Scientist: How does a binder grip an exposed strand edge with greasy side chains on one hand and a cluster of glutamates on the other? That is the problem on this TF-B3 domain-containing protein from Striga hermonthica.

The target is: MLCPSKVTLPSFLAIISSSEDDWREWLPLPAEIYKEYDGLLPRACRLTTIDGEEYEATMGLKNGQLSLIEGWENFMDSESIEYGFHLEFYRHSLFDFEIEIMDENGCEREPIGSFTLDMKRTHVERARLFIPMQFWRDHIEGDYADTSVAYLLIGKRKYELEVVEGHGNKLLQRGEARSFMDDNEIVENCSYKFCLVPGELIRFKVYLSSFM

The starting minibinder is: MKIDYELFEKFLKSKSEEDAKEFSRYLYKEFIYLVSSKELSEKEKEEKRKELIKIAKYFIKELKKLKYYKQIRILRRILRRLENYDELIVVIVN

Structure prediction before any mutation:
Amino acid sequence: MLCPSKVTLPSFLAIISSSEDDWREWLPLPAEIYKEYDGLLPRACRLTTIDGEEYEATMGLKNGQLSLIEGWENFMDSESIEYGFHLEFYRHSLFDFEIEIMDENGCEREPIGSFTLDMKRTHVERARLFIPMQFWRDHIEGDYADTSVAYLLIGKRKYELEVVEGHGNKLLQRGEARSFMDDNEIVENCSYKFCLVPGELIRFKVYLSSFM
Amino acid sequence: MKIDYELFEKFLKSKSEEDAKEFSRYLYKEFIYLVSSKELSEKEKEEKRKELIKIAKYFIKELKKLKYYKQIRILRRILRRLENYDELIVVIVN
């Protein structure tokens, strides 16, 4: 007797092709999947990016059409999804979606830019991270409405740090800076790569460079 | 309706990653047109599907020789969807 295979829900591709309506506020879902949700709405859905960022949106009916409604705009804004982008929805359950975000060319989004920090003892001890002056000018200055905070994403963890100015550079410190260092066992004499990801907020994905 | 091979010929001459990227983008846009078009008949869609499969396979072979792995990944995704076209679920957000 063969073991039963785990049934997987079909994925679907959403194409953002309109520039003129309220697609940012809600997302229509394919009619083909409607029967799977009949009688189960409205319901909160978990949306997770391939990078592990989590969002919540309500699934329900809008004008008789299966849709993601409450929370969808926040996802769109937080991930800087633009006209022409394509979103692949992988359904891990009826209400758990993993979303792959692609530009209009089918390309995975690249980091806007990156820099590497060689951790010194004082950086770890004082929970301070320097953003190189040239990186800030090239990729951040003038491009964000709020430059007082930045976020570090490492593994499935997210940390909010304050952005302050020191020694002609911008520093990330305070807030959850100590937790970032301690939780992730950040140590001196290792190098870490900080990749600025697309979005309305200053967010860096952090990787150990020396041992990757 | 027909694939324009000018960009592909440019890539074949140059072998450059930039020209490979350009043709990859072109093929992806043609795939999106195939899945989203209201203007193409089912027969026209099938003809385009078959043509895209052929060129994608040929392009991948050339990309492998040059080790342009990002473009290979994009084209394999397109190819998988073209070969399983009857299982494709798409919503067009107007």

Colleague: It begins by pairing a strand with that edge and laying two helices alongside. All structures and outcomes here are computed predictions, not measurements. Each design is compared with the parent, the best so far.

Scientist: Tell me whether lysine in place of the binder's Arg76 gains or loses predicted affinity.

Colleague: Neither; predicted affinity is about the same, so the parent stays. In the fourth helix, neither side chain keeps steady contact with the target.

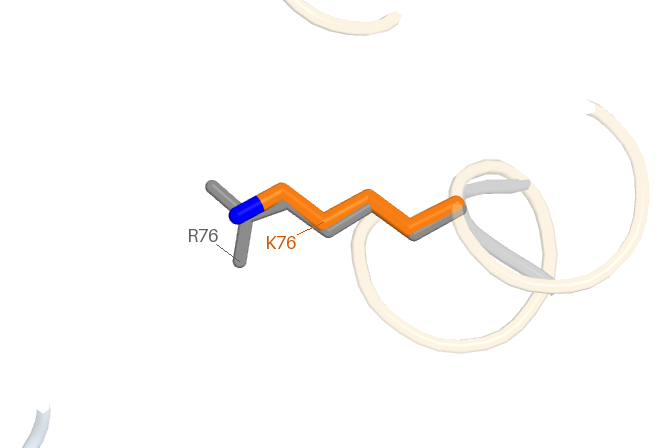
Lysine in place of Arg76, with old side chains gray, new ones orange and target residues blue, though none is close enough here. Throughout, dashed lines are the polar contacts of just the one model drawn; the text counts only contacts that most of the models share.

Scientist: With serine in place of Val91, valine in place of Ile92 and phenylalanine in place of Asn94, is weaker binding predicted?

Colleague: Yes, weaker binding is predicted, with no reliable pose. The binder's Val91 normally pairs with the target's Leu13 and Ile15 and rests against Ala14 and Pro28 through Pro30. Polar serine may suit that greasy patch poorly, but the other changes could contribute.

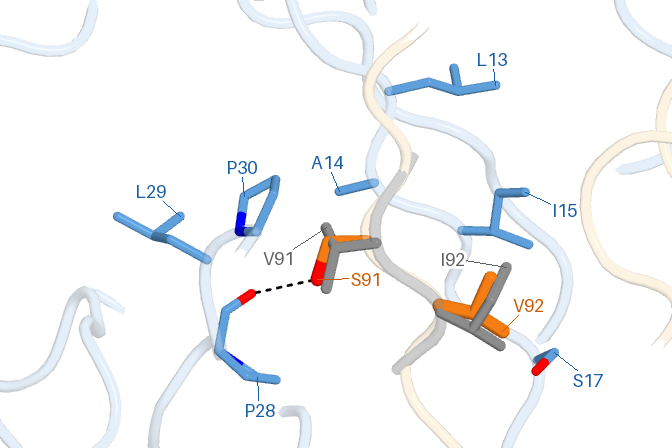
Serine in place of Val91 and valine in place of Ile92, near target Leu13, Ile15 and Pro30.

Scientist: Does alanine in place of Arg25 hurt modelled binding?

Colleague: No, it is predicted to help, and this becomes the parent. Alanine still touches the target's Asn105 from the second helix, and the binder's Lys29 gains a hydrogen bond there, perhaps given room by the smaller neighbor.

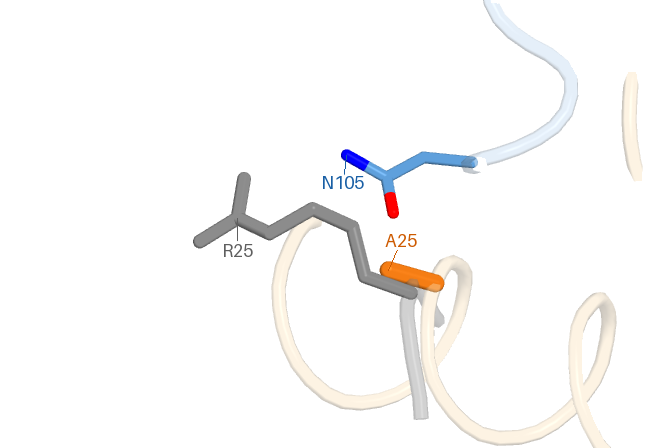
Alanine in place of Arg25, beside target Asn105.

Scientist: Does leucine in place of Ile89 gain or lose computed affinity?

Colleague: Neither, by prediction, so isoleucine stays. This strand position keeps the target's Phe12, Pro30 and Glu32, trading contact with Pro10 for a backbone bond to Ser11.

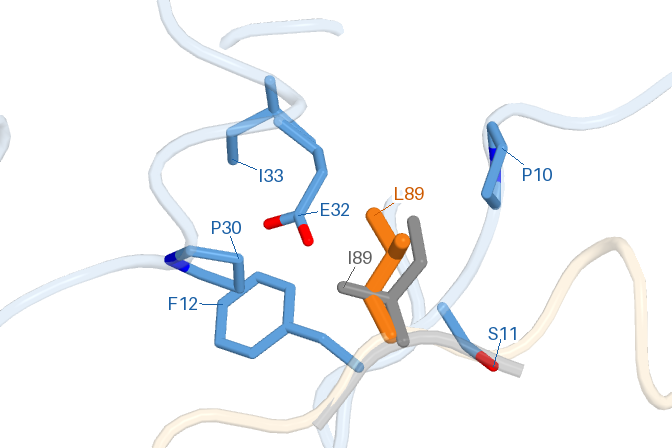
Leucine in place of Ile89, near target Phe12, Pro30 and Glu32.

Scientist: Is weaker binding expected from histidine in place of Tyr28, methionine in place of Ile89 and isoleucine in place of Val91?

Colleague: Yes, that is the prediction. Histidine keeps tyrosine's hydrogen bond to the target's His86 but loses Glu104, methionine gives up Pro30 for Ile33, and isoleucine loses Ala14. The fit seems poorer, though no single change can be blamed.

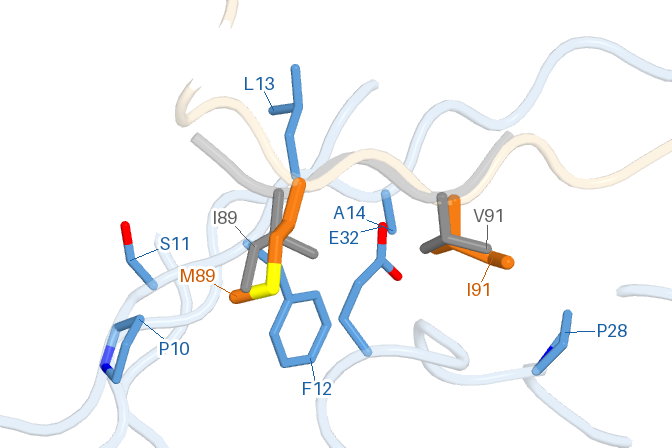
Methionine in place of Ile89 and isoleucine in place of Val91, near target Phe12, Ala14 and Pro28.

Scientist: Does tyrosine in place of Ile74 hurt?

Colleague: Yes, it hurts predicted binding, and the pose becomes uncertain. Isoleucine in the fourth helix sits against the target's Cys107, where a ring may be too bulky.

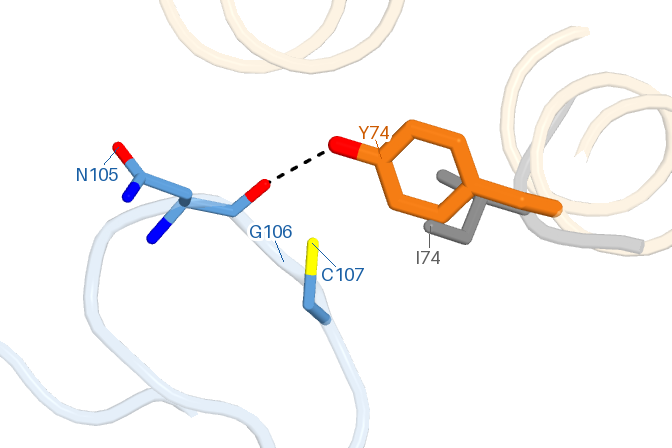
Tyrosine in place of Ile74, near target Gly106 and Cys107.

Scientist: Take leucine in place of Ala25, phenylalanine in place of Tyr28 and glutamate in place of Ile89. Is modelled affinity gained or lost?

Colleague: Much predicted affinity is lost, and no dependable pose emerges. Phenylalanine cannot hydrogen-bond to the target's His86, glutamate brings like charge toward its Glu32, and leucine adds bulk by its Asn105. Any of these might matter.

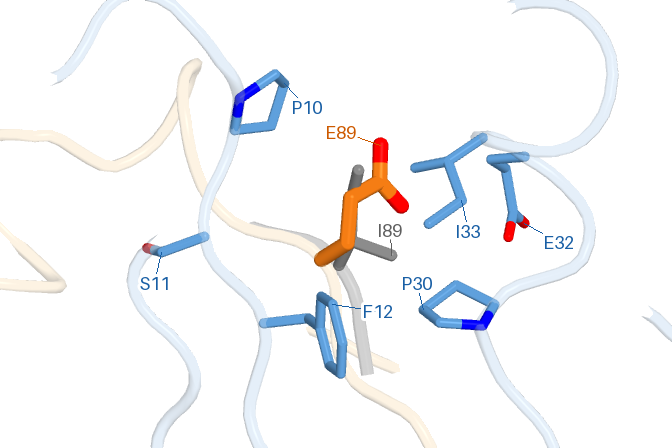
Glutamate in place of Ile89, near target Phe12, Pro30 and Glu32.

Scientist: With glutamine in place of Ile89, phenylalanine in place of Val91 and methionine in place of Val93, would weaker binding be expected?

Colleague: Yes, far weaker binding is predicted, without a trustworthy pose. The parent's Val93 pairs with the target's backbone and nestles against Trp23 and Pro28. All three changes remove beta-branched, strand-favoring residues, and the larger replacements may not fit.

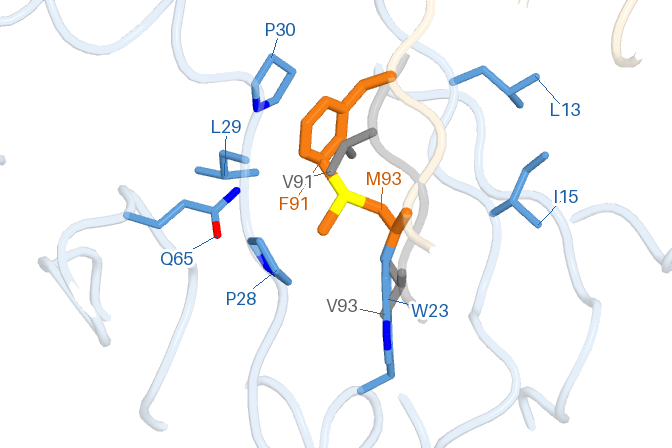
Phenylalanine in place of Val91 and methionine in place of Val93, near target Trp23, Pro28 and Pro30.

Scientist: Does tyrosine in place of Ser36 hurt?

Colleague: Yes, modelled binding suffers. Serine in the second helix only grazes the target's Ile15, while tyrosine presses against it. The added contact doesn't explain the loss.

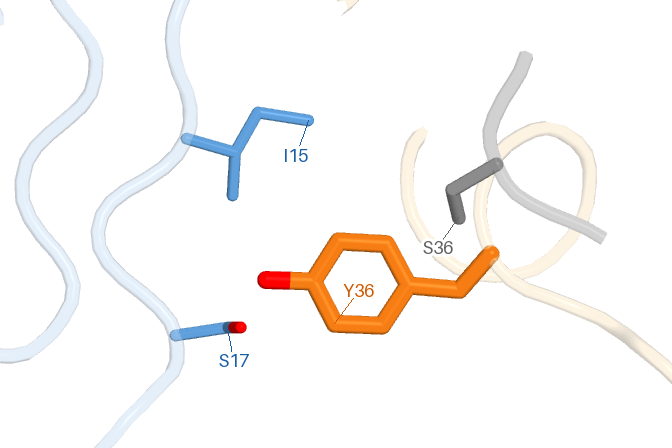
Tyrosine in place of Ser36, near target Ile15 and Ser17.

Scientist: Tell me whether tryptophan in place of Arg81 gains or loses computed affinity.

Colleague: It gains predicted affinity and is carried forward. The fourth helix gives up a salt bridge to the target's Glu88, but tryptophan both hydrogen-bonds to that residue and lies against it, plausibly burying more surface. The binder's Arg77 also regains a salt bridge to the target's Glu108.

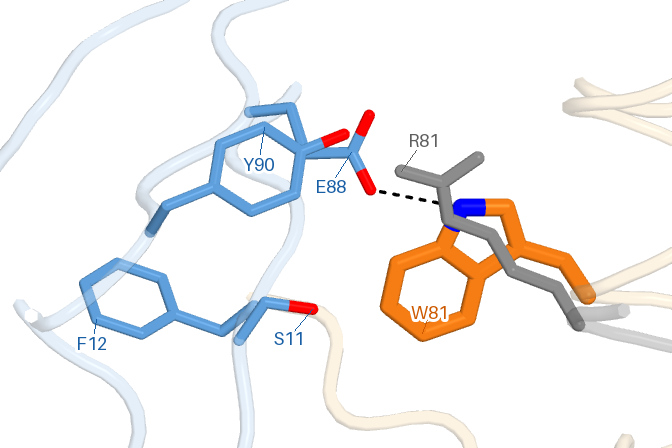
Tryptophan in place of Arg81, near target Glu88 and Tyr90.

Scientist: Would arginine in place of Lys29, valine in place of Ile89 and leucine in place of Val91 be expected to weaken binding?

Colleague: Yes, weaker binding is expected. Arginine keeps the bond to the target's Asn105 and valine adds contact with its Leu9, but binder positions 91 and 93 both lose the target's Pro28. Looser strand packing is a possible cause.

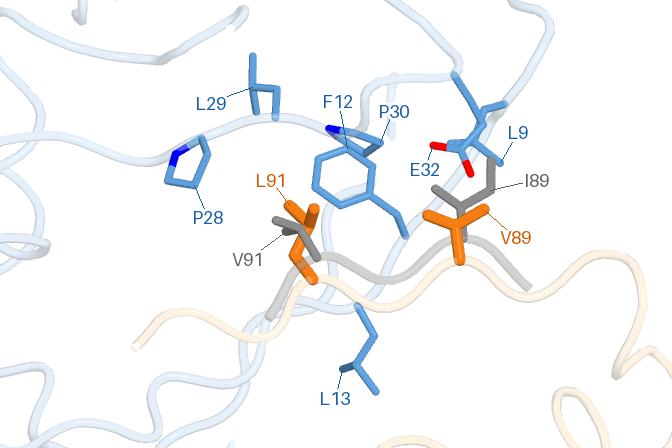
Valine in place of Ile89 and leucine in place of Val91, near target Leu9, Pro28 and Pro30.

Scientist: Does threonine in place of Ser36 hurt?

Colleague: No, it helps in the prediction, giving a new parent. Serine has no steady contact in the previous parent, whereas threonine brushes the target's Ile15. Given tyrosine's result, an extra methyl may fit where a ring is excessive.

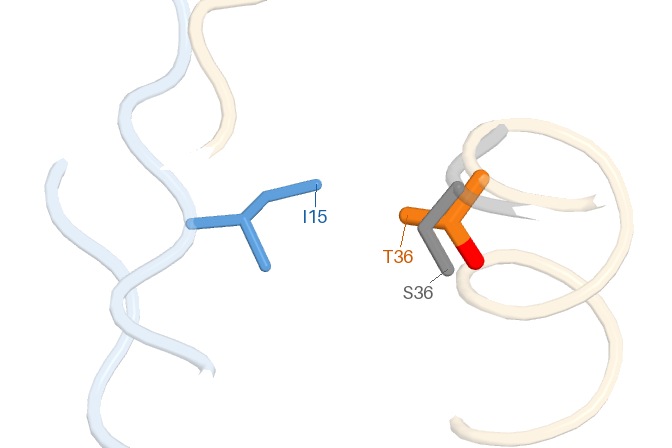
Threonine in place of Ser36, beside target Ile15.

Scientist: With isoleucine in place of Leu52, methionine in place of Ile53 and alanine in place of Leu82, is modelled affinity gained or lost?

Colleague: Predicted affinity is gained, and all three are kept. These positions in the third and fourth helices have no steady target contact before or after, so the interface offers no explanation.

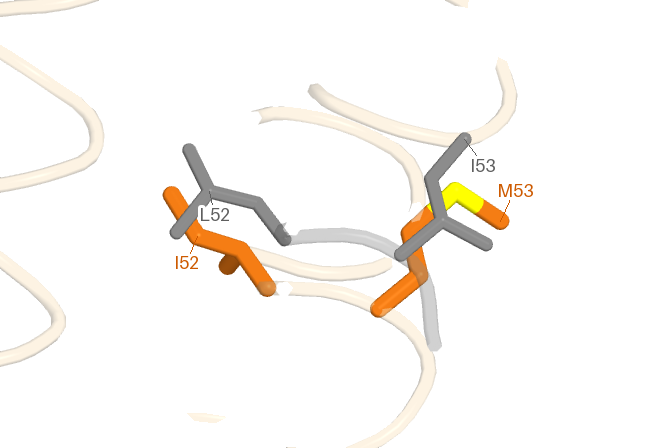
Isoleucine in place of Leu52 and methionine in place of Ile53, with no target residue close enough to draw.

Scientist: Is weaker binding predicted with arginine in place of Lys29, leucine in place of Arg80 and glutamate in place of Val90?

Colleague: Yes, computed binding is weaker. Arginine still bonds to the target's Asn105, but leucine forfeits a salt bridge to Glu88 and a hydrogen bond to Tyr90. Glutamate touches the target's Leu13 instead of Ile15, which the binder's Ile32 also releases. Both polar and greasy losses may count.

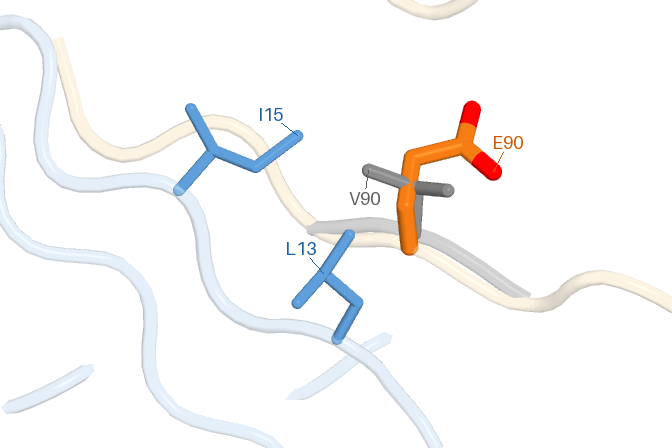
Glutamate in place of Val90, near target Leu13 and Ile15.

Scientist: Does isoleucine in place of Tyr28 hurt?

Colleague: Yes, it badly hurts predicted binding. Isoleucine keeps the target's Asn105 and Gly106 but loses Glu104 and all contact with His86, hydrogen bond included. This second-helix position seems to need tyrosine's reach and polar tip.

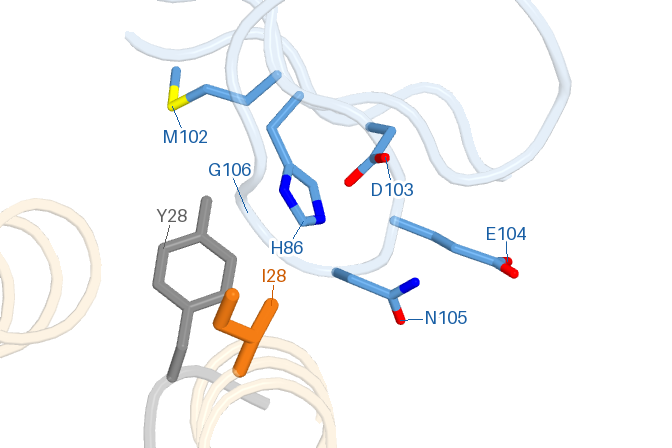
Isoleucine in place of Tyr28, near target His86 and Glu104 through Gly106.

Scientist: Does computed affinity rise or fall with alanine in place of Tyr28, leucine in place of Arg73 and lysine in place of Arg77?

Colleague: Predicted affinity falls sharply. Alanine loses the target's His86 and scarcely reaches Asn105 and Gly106, while leucine drops a salt bridge to Glu108. Lysine preserves the bridges to Glu100 and Glu108, so the other changes are likelier causes.

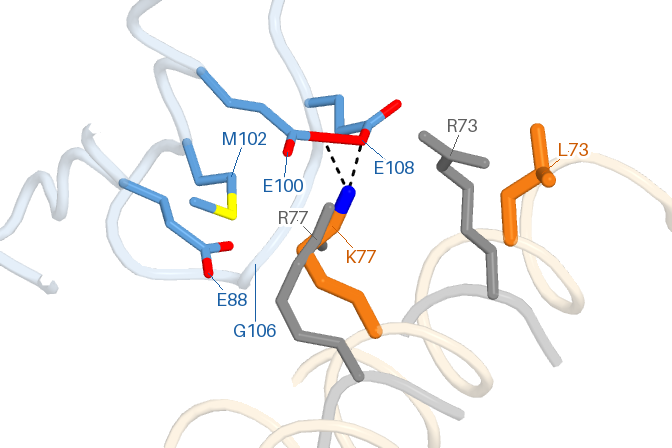
Leucine in place of Arg73 and lysine in place of Arg77, near target Glu100, Met102 and Glu108.

Scientist: Which design is best overall?

Colleague: The one combining Ala25, Thr36, Ile52, Met53, Trp81 and Ala82. It is predicted to bind far better than the start, with a confidently modelled interface.

Its sequence is: MKIDYELFEKFLKSKSEEDAKEFSAYLYKEFIYLVTSKELSEKEKEEKRKEIMKIAKYFIKELKKLKYYKQIRILRRILRWAENYDELIVVIVN

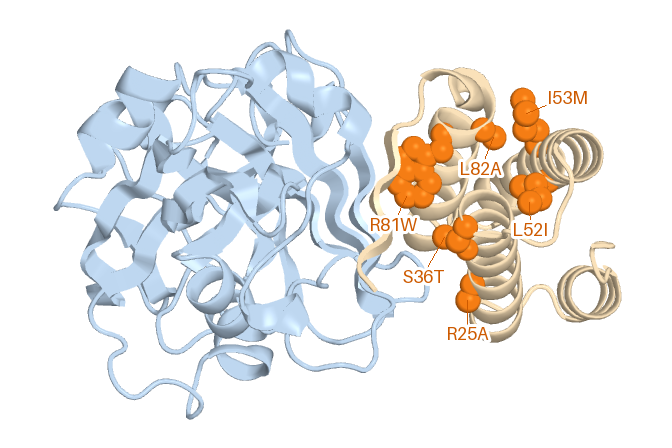
The final complex, with target pale blue, binder pale orange and side chains that differ from the start as orange spheres.

Scientist: So what does this target want?

Colleague: The predictions favor a binder strand paired with the target's Leu13 through Ser18, carrying isoleucine or leucine at 89 and compact valines at 90, 91 and 93, though those valines are only changed alongside other residues. They favor binder Tyr28 reaching the target's His86, and small Ala25 with Lys29 at its Asn105. Facing the target's glutamates, they favor positive side chains at binder positions 70, 73, 77 and 80, but tryptophan at 81. Threonine suits binder position 36. They disfavor tyrosine at 36 or 74, shortening Tyr28 and, less certainly, putting polar or bulky side chains on the binder's strand.